Target, a type VII secretion effector from Enterococcus: MGKVDINYGQARSEISHIENQINSSLSSAKSAVSQLSSLLNESEGAFVSEIKQQFKAEEQIIIASEGFFREMCQALLSAVDTYEEQDRNISNSMDKAIS

Starting minibinder, 94 residues: MLEKLKKVSEEVMEKYLKRLNLSPEEKERFKKLYRGFFSAVVIFADAFFALKSLMRKLGIEGQLEEEPTEYEEALKEYAERWERAGKKLEEEEQ

The site was a long, largely hydrophobic helical face. Binder helix 1 met target F47 and I51, helix 2 ran from target L39 past F69 to Y83, and helix 3 lay along target Q54, I61 and F68. All structures were computed, and each substitution's effect was inferred from those predictions rather than measured. Each design was made from the best so far, called the parent.

Variant R29K/L33A gave about the same predicted affinity as the starting design, which remained the parent. In helix 2, lysine lost arginine's hydrogen bond to target Q35, while alanine kept contact with target Q35 and L36 but not A32. Neither lost interaction appeared essential.

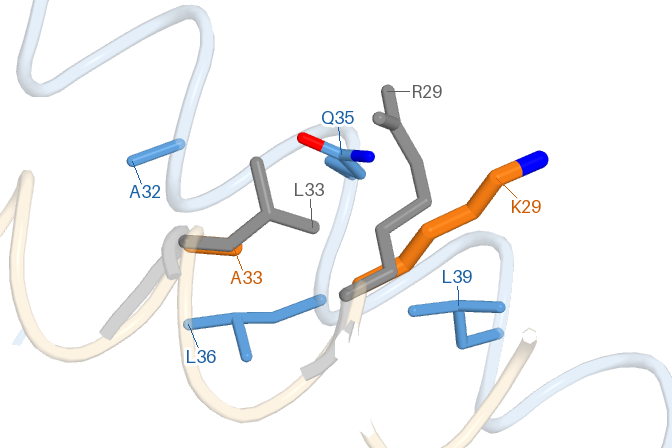
R29K and L33A near target A32, Q35, L36 and L39, with old side chains gray, new ones orange and target residues blue. Only one of the repeated predictions is pictured each time, with dashes for its possible hydrogen bonds; some don't hold up in repeat predictions, and the text doesn't count them.

F30K/R81K, compared with the parent, produced far looser predicted binding. F30 in helix 2 had rested against target L36, L39 and F55. Lysine lost F55 and brought a charge into that nonpolar patch, probably the larger cost, since binder position 81 only grazed the target with either side chain.

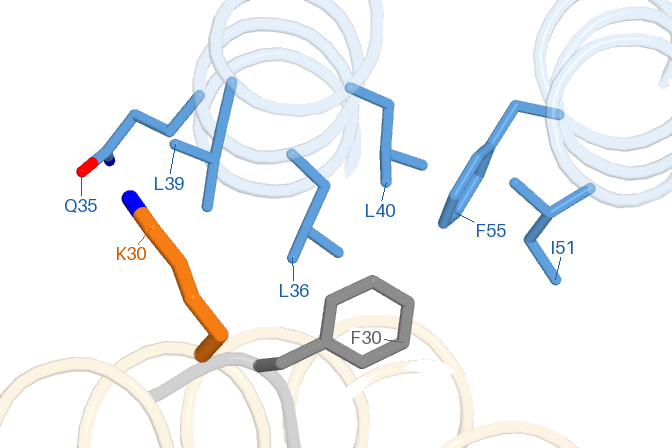
F30K among target L36, L39, L40 and F55.

Against the target, Y16Q/I43A made for a much worse predicted binder. Q16 in helix 1 kept tyrosine's contacts with target F47 and I51 and added a hydrogen bond to Q54. A43 in helix 2 gave up isoleucine's packing against target Q21 and S25, which may have outweighed the new bond.

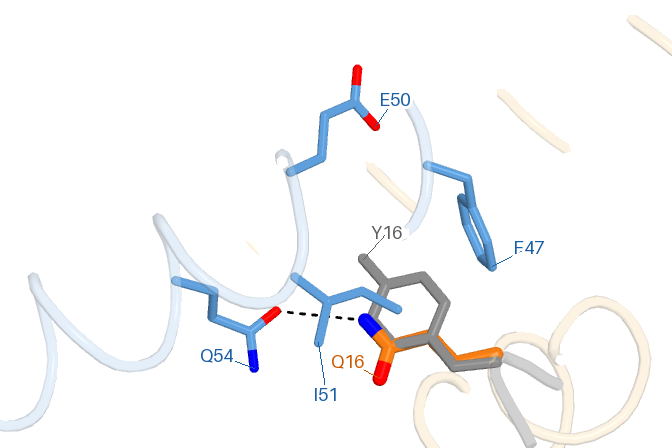
Y16Q beside target F47, I51 and Q54.

Variant R19L/L58I showed a large loss of predicted affinity. L19 in helix 1 met target F47 as arginine had. At the end of helix 2, I58 kept its packing and backbone hydrogen bond with target Y83 but lost V80. A beta-branched side chain may have fitted poorly there, though its effect was not isolated.

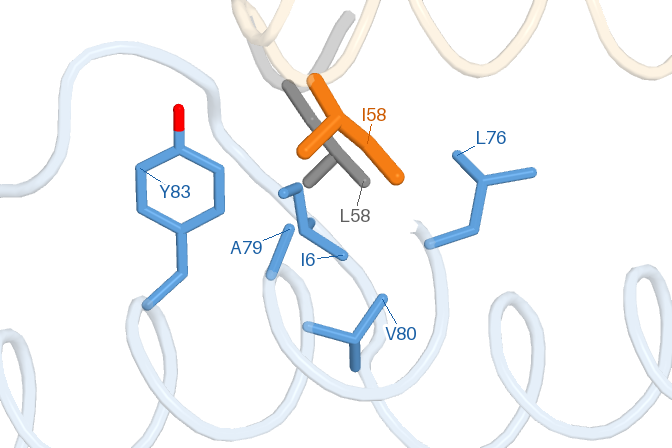
L58I near target L76, V80 and Y83.

Relative to the parent, L20E/F30P produced far weaker predicted binding, and the binder could not be placed reliably. Loop residue L20 had covered target L40, F47 and I51, next to the patch held by binder F30. A charge on that surface and a proline within helix 2 were both plausible causes.

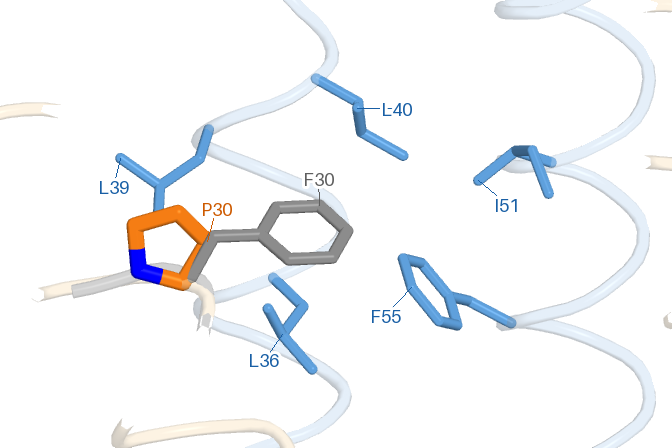
F30P with target L36, L39 and F55.

M55I/A74M made for a much poorer binder in the prediction. In helix 2, I55 retained target L76 but lost M72, which the longer methionine had reached. M74 in helix 3 met target I61 just as alanine had. Either the shorter reach at 55 or a poor fit at 74 could have contributed.

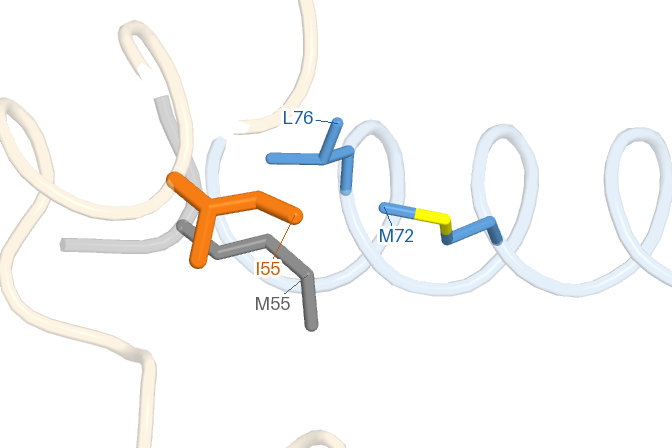
M55I beside target M72 and L76.

Variant L22F/K88L gave a steep drop in predicted affinity. Loop residue F22 settled against target L39, which leucine had only brushed, but L88 in helix 3 could not form lysine's salt bridge to target E50. The lost charge pair may have mattered, as may the extra bulk in the loop.

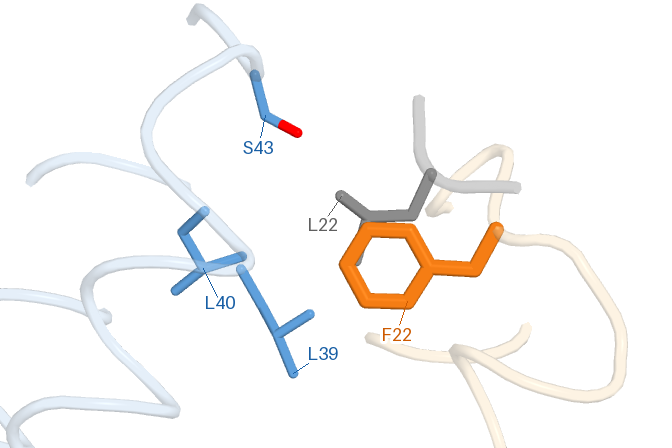
L22F near target L39, L40 and S43.

L58Y/A74K produced predicted binding roughly equivalent to the parent's and was not kept. Y58 preserved the packing and backbone hydrogen bond with target Y83, trading V80 for I6 and L76. K74 still lay against target I61, presumably through its aliphatic stem. The end of helix 2 seemed to have room for a ring.

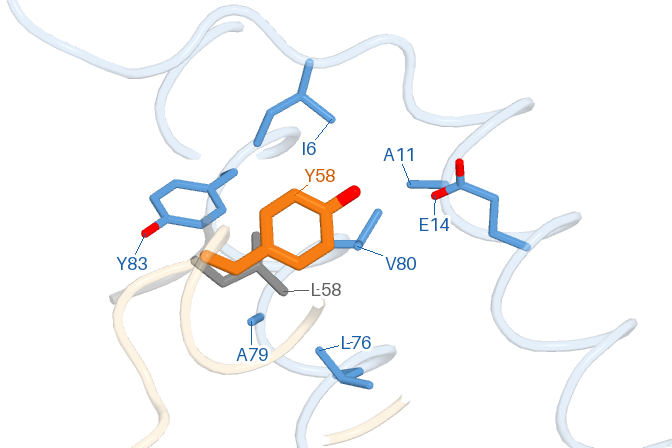
L58Y among target I6, L76, V80 and Y83.

Against the target, F30Y/E67K made for a better predicted binder and became the parent. Y30 kept phenylalanine's contacts with target L36, L39 and F55, and loop position 67 had no stable contact before or after. Elsewhere, binder F37 gained target I61 and binder L64 gained target F68. These small shifts did not clearly explain the gain or assign it to either substitution.

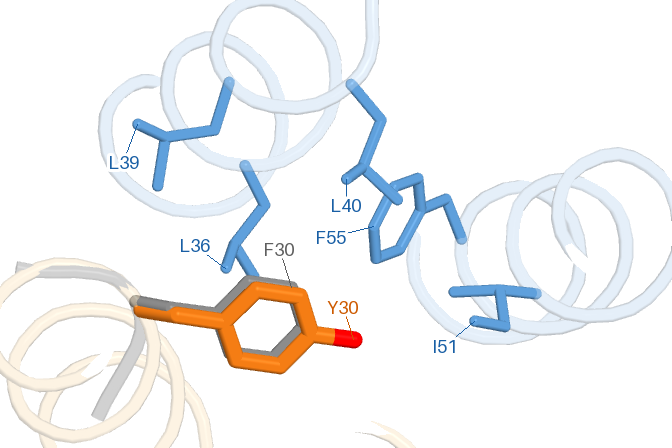
F30Y among target L36, L39, L40 and F55.

Variant A74Q/R81Y lost much of the new parent's predicted affinity. In helix 3, Y81 packed against target Q54, which arginine had only skimmed, but Q74 scarcely reached target I61. Binder F37 and F44 also lost I61, so uncovering that hydrophobic residue was a possible cause.

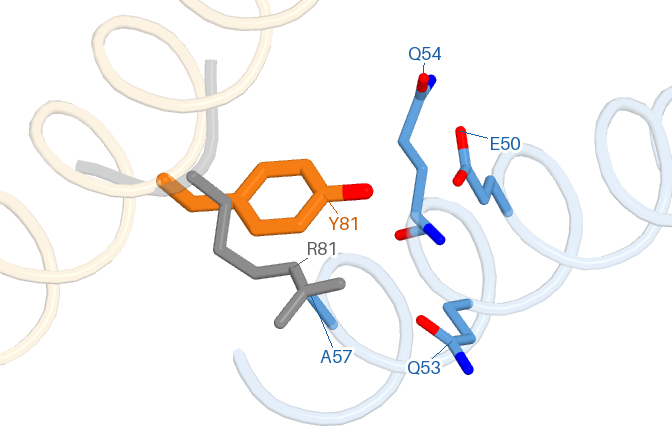
R81Y near target Q53, Q54 and A57.

Y16Q/M55F, compared with the parent, produced tighter predicted binding and was carried forward. Q16 again added a hydrogen bond to target Q54 while holding F47 and I51. Binder F55 kept methionine's contacts with target M72 and L76 and extended to A75, a nonpolar surface suited to a broad ring. Y16Q had now accompanied both a loss and a gain, suggesting that the surrounding substitutions made the difference.

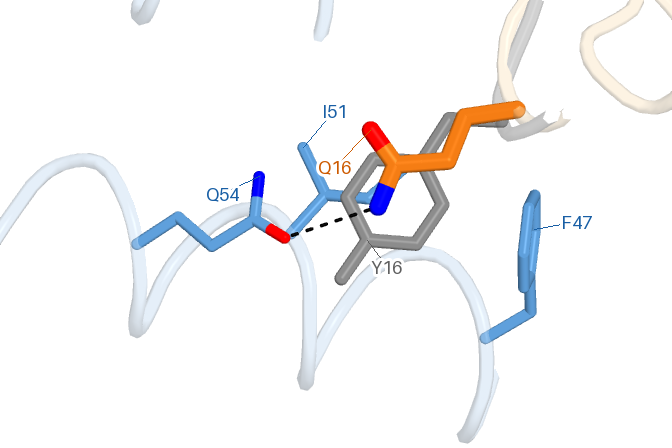
Y16Q with target F47, I51 and Q54.

A40G/A85L made for a far worse predicted binder. Glycine removed the methyl group that had touched target S25 and probably made helix 2 less stable. L85 in helix 3 reached target E50, where alanine had only grazed Q54, but this set a nonpolar side chain against a charged one.

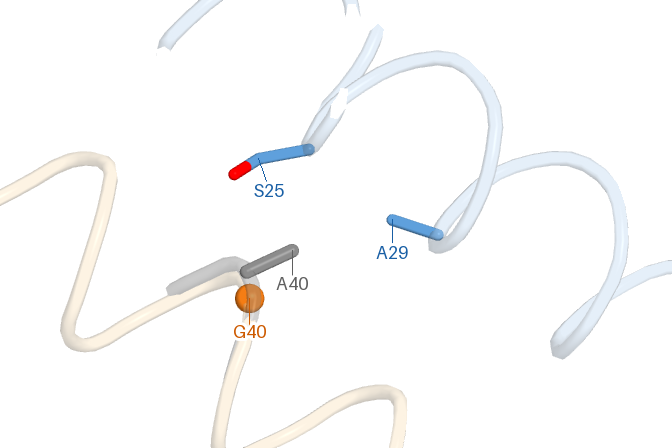
A40G opposite target S25 and A29.

Variant L51F/Y71V showed a large fall in predicted affinity. F51 in helix 2 kept leucine's contacts with target I18, F69, M72, C73 and L76 and added I22. V71 in helix 3 held target F68 and gained A64, but lost tyrosine's contacts with S65 and F69. Crowding at 51 or the missing ring at 71 could have been responsible.

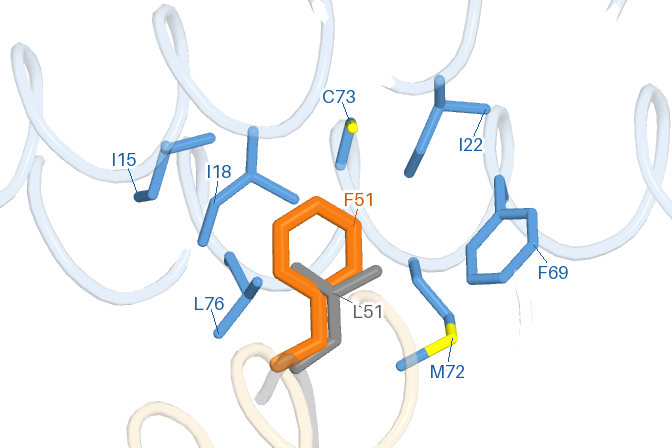
L51F among target I18, I22, F69, M72 and L76.

Compared with the parent, F44A/S53A produced much looser modelled binding. From the middle of helix 2, F44 had spanned target S25, L26, I61, S65 and F69, and alanine left only glancing contacts. Binder position 53 had no lasting contact either way, so removal of the ring was the likelier cause.

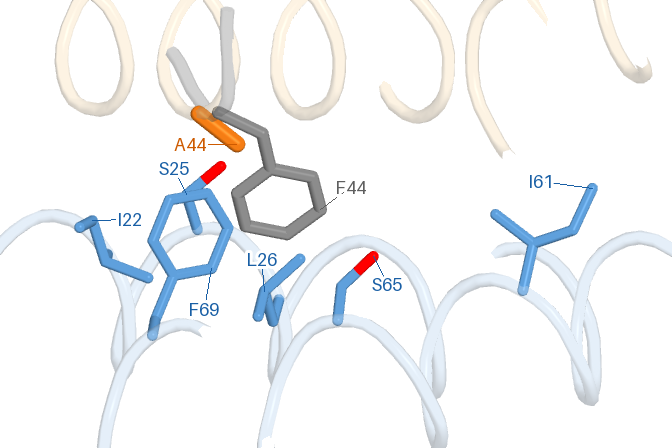
F44A facing target S25, L26, I61, S65 and F69.

Against the target, F37L/Y71F made for a worse predicted binder. L37 in helix 2 kept target A29, V33 and E58 and gained A32 and L36, but lost I62. F71 retained tyrosine's packing partners. The contacts gave no clear explanation, though the ring at 37 or the hydroxyl at 71 may have been useful.

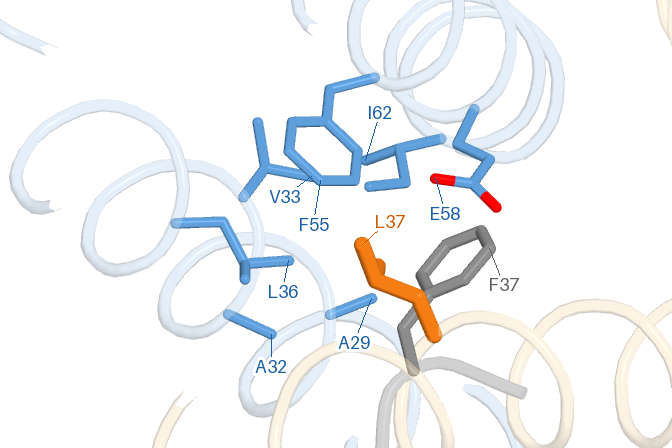
F37L among target A29, V33, L36, E58 and I62.

Variant Q16F/R29D lowered predicted affinity. F16 still covered target F47 and I51 but could not hydrogen-bond to Q54, and D29 lost arginine's bond to target Q35. That second bond had been dispensable in the R29K design, which pointed instead to the change at 16 or the negative charge at 29.

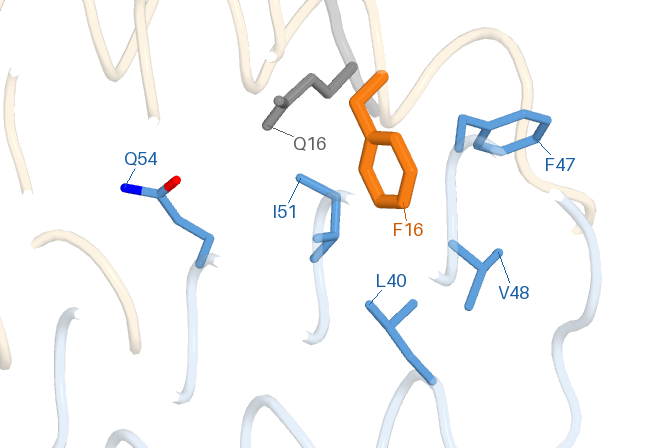
Q16F beside target F47, I51 and Q54.

R19Y/L58Q produced far weaker predicted binding than the parent, with no dependable arrangement of the complex. In the parent, R19 lay on target F47 and L58 nestled among target I6, L76, V80 and Y83. A polar amide would be expected to suit that pocket poorly, but there were no reliable contacts to confirm this.

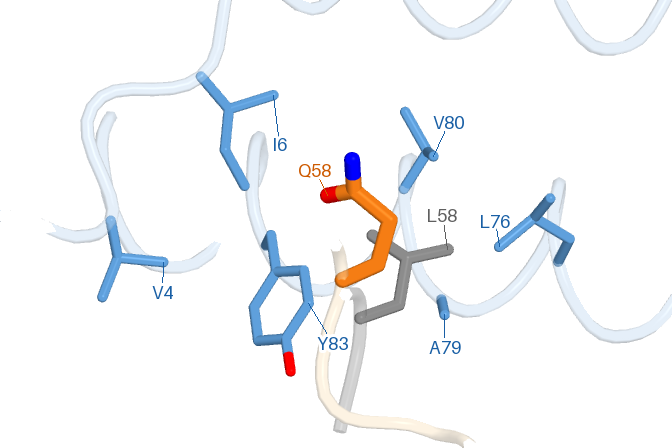
L58Q with target I6, L76, V80 and Y83.

L33H/L89R made for a much worse binder by prediction. H33 kept target Q35 and L36 but lost A32, and R89 in helix 3 lost leucine's faint contact with target F47. Alanine at 33 had shed A32 without evident cost, so histidine's polar bulk or the new charge at 89 seemed more likely explanations.

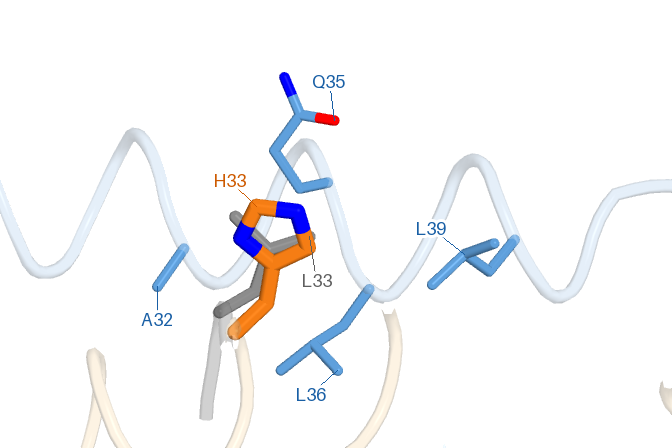
L33H near target A32, Q35, L36 and L39.

The best design overall carried Y16Q, F30Y, M55F and E67K, with a confidently modelled interface and better predicted binding than the start.

Final sequence: MLEKLKKVSEEVMEKQLKRLNLSPEEKERYKKLYRGFFSAVVIFADAFFALKSLFRKLGIEGQLEEKPTEYEEALKEYAERWERAGKKLEEEEQ

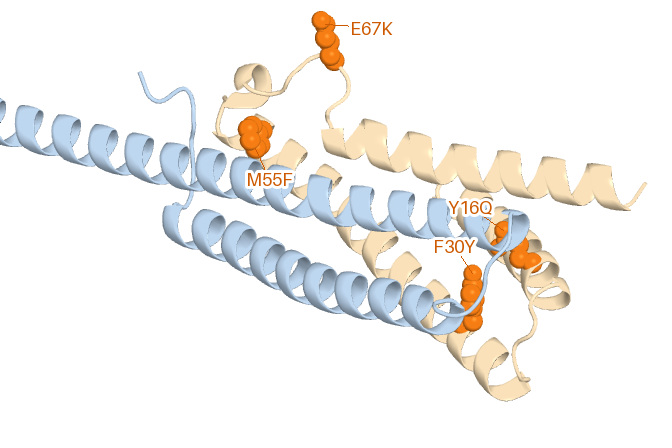
The final complex, target pale blue and binder pale orange, with the side chains from Y16Q, F30Y, M55F and E67K as orange spheres.

The predictions favored a continuous hydrophobic face on binder helix 2: aromatic rings at 30, 37, 44 and 55, alanine at 40, isoleucine at 43, and leucine at 51 and 58, with tyrosine also tolerated at 58. Around that face, they favored L20 over target F47 and I51, Y71 against target F68 and F69, and continued cover of target I61. The preferred polar contacts were a hydrogen bond from Q16 to target Q54 and a salt bridge from K88 to target E50. Because substitutions came in pairs, each of these preferences remained an inference.

The predictions disfavored designs that put charged or strongly polar side chains at binder positions 20, 30 or 58, placed proline or glycine in helix 2, or shortened the side chains at 43, 44 or 71. Extra contacts alone did not ensure tighter predicted binding, and both improvements preserved the existing packing at the substituted positions.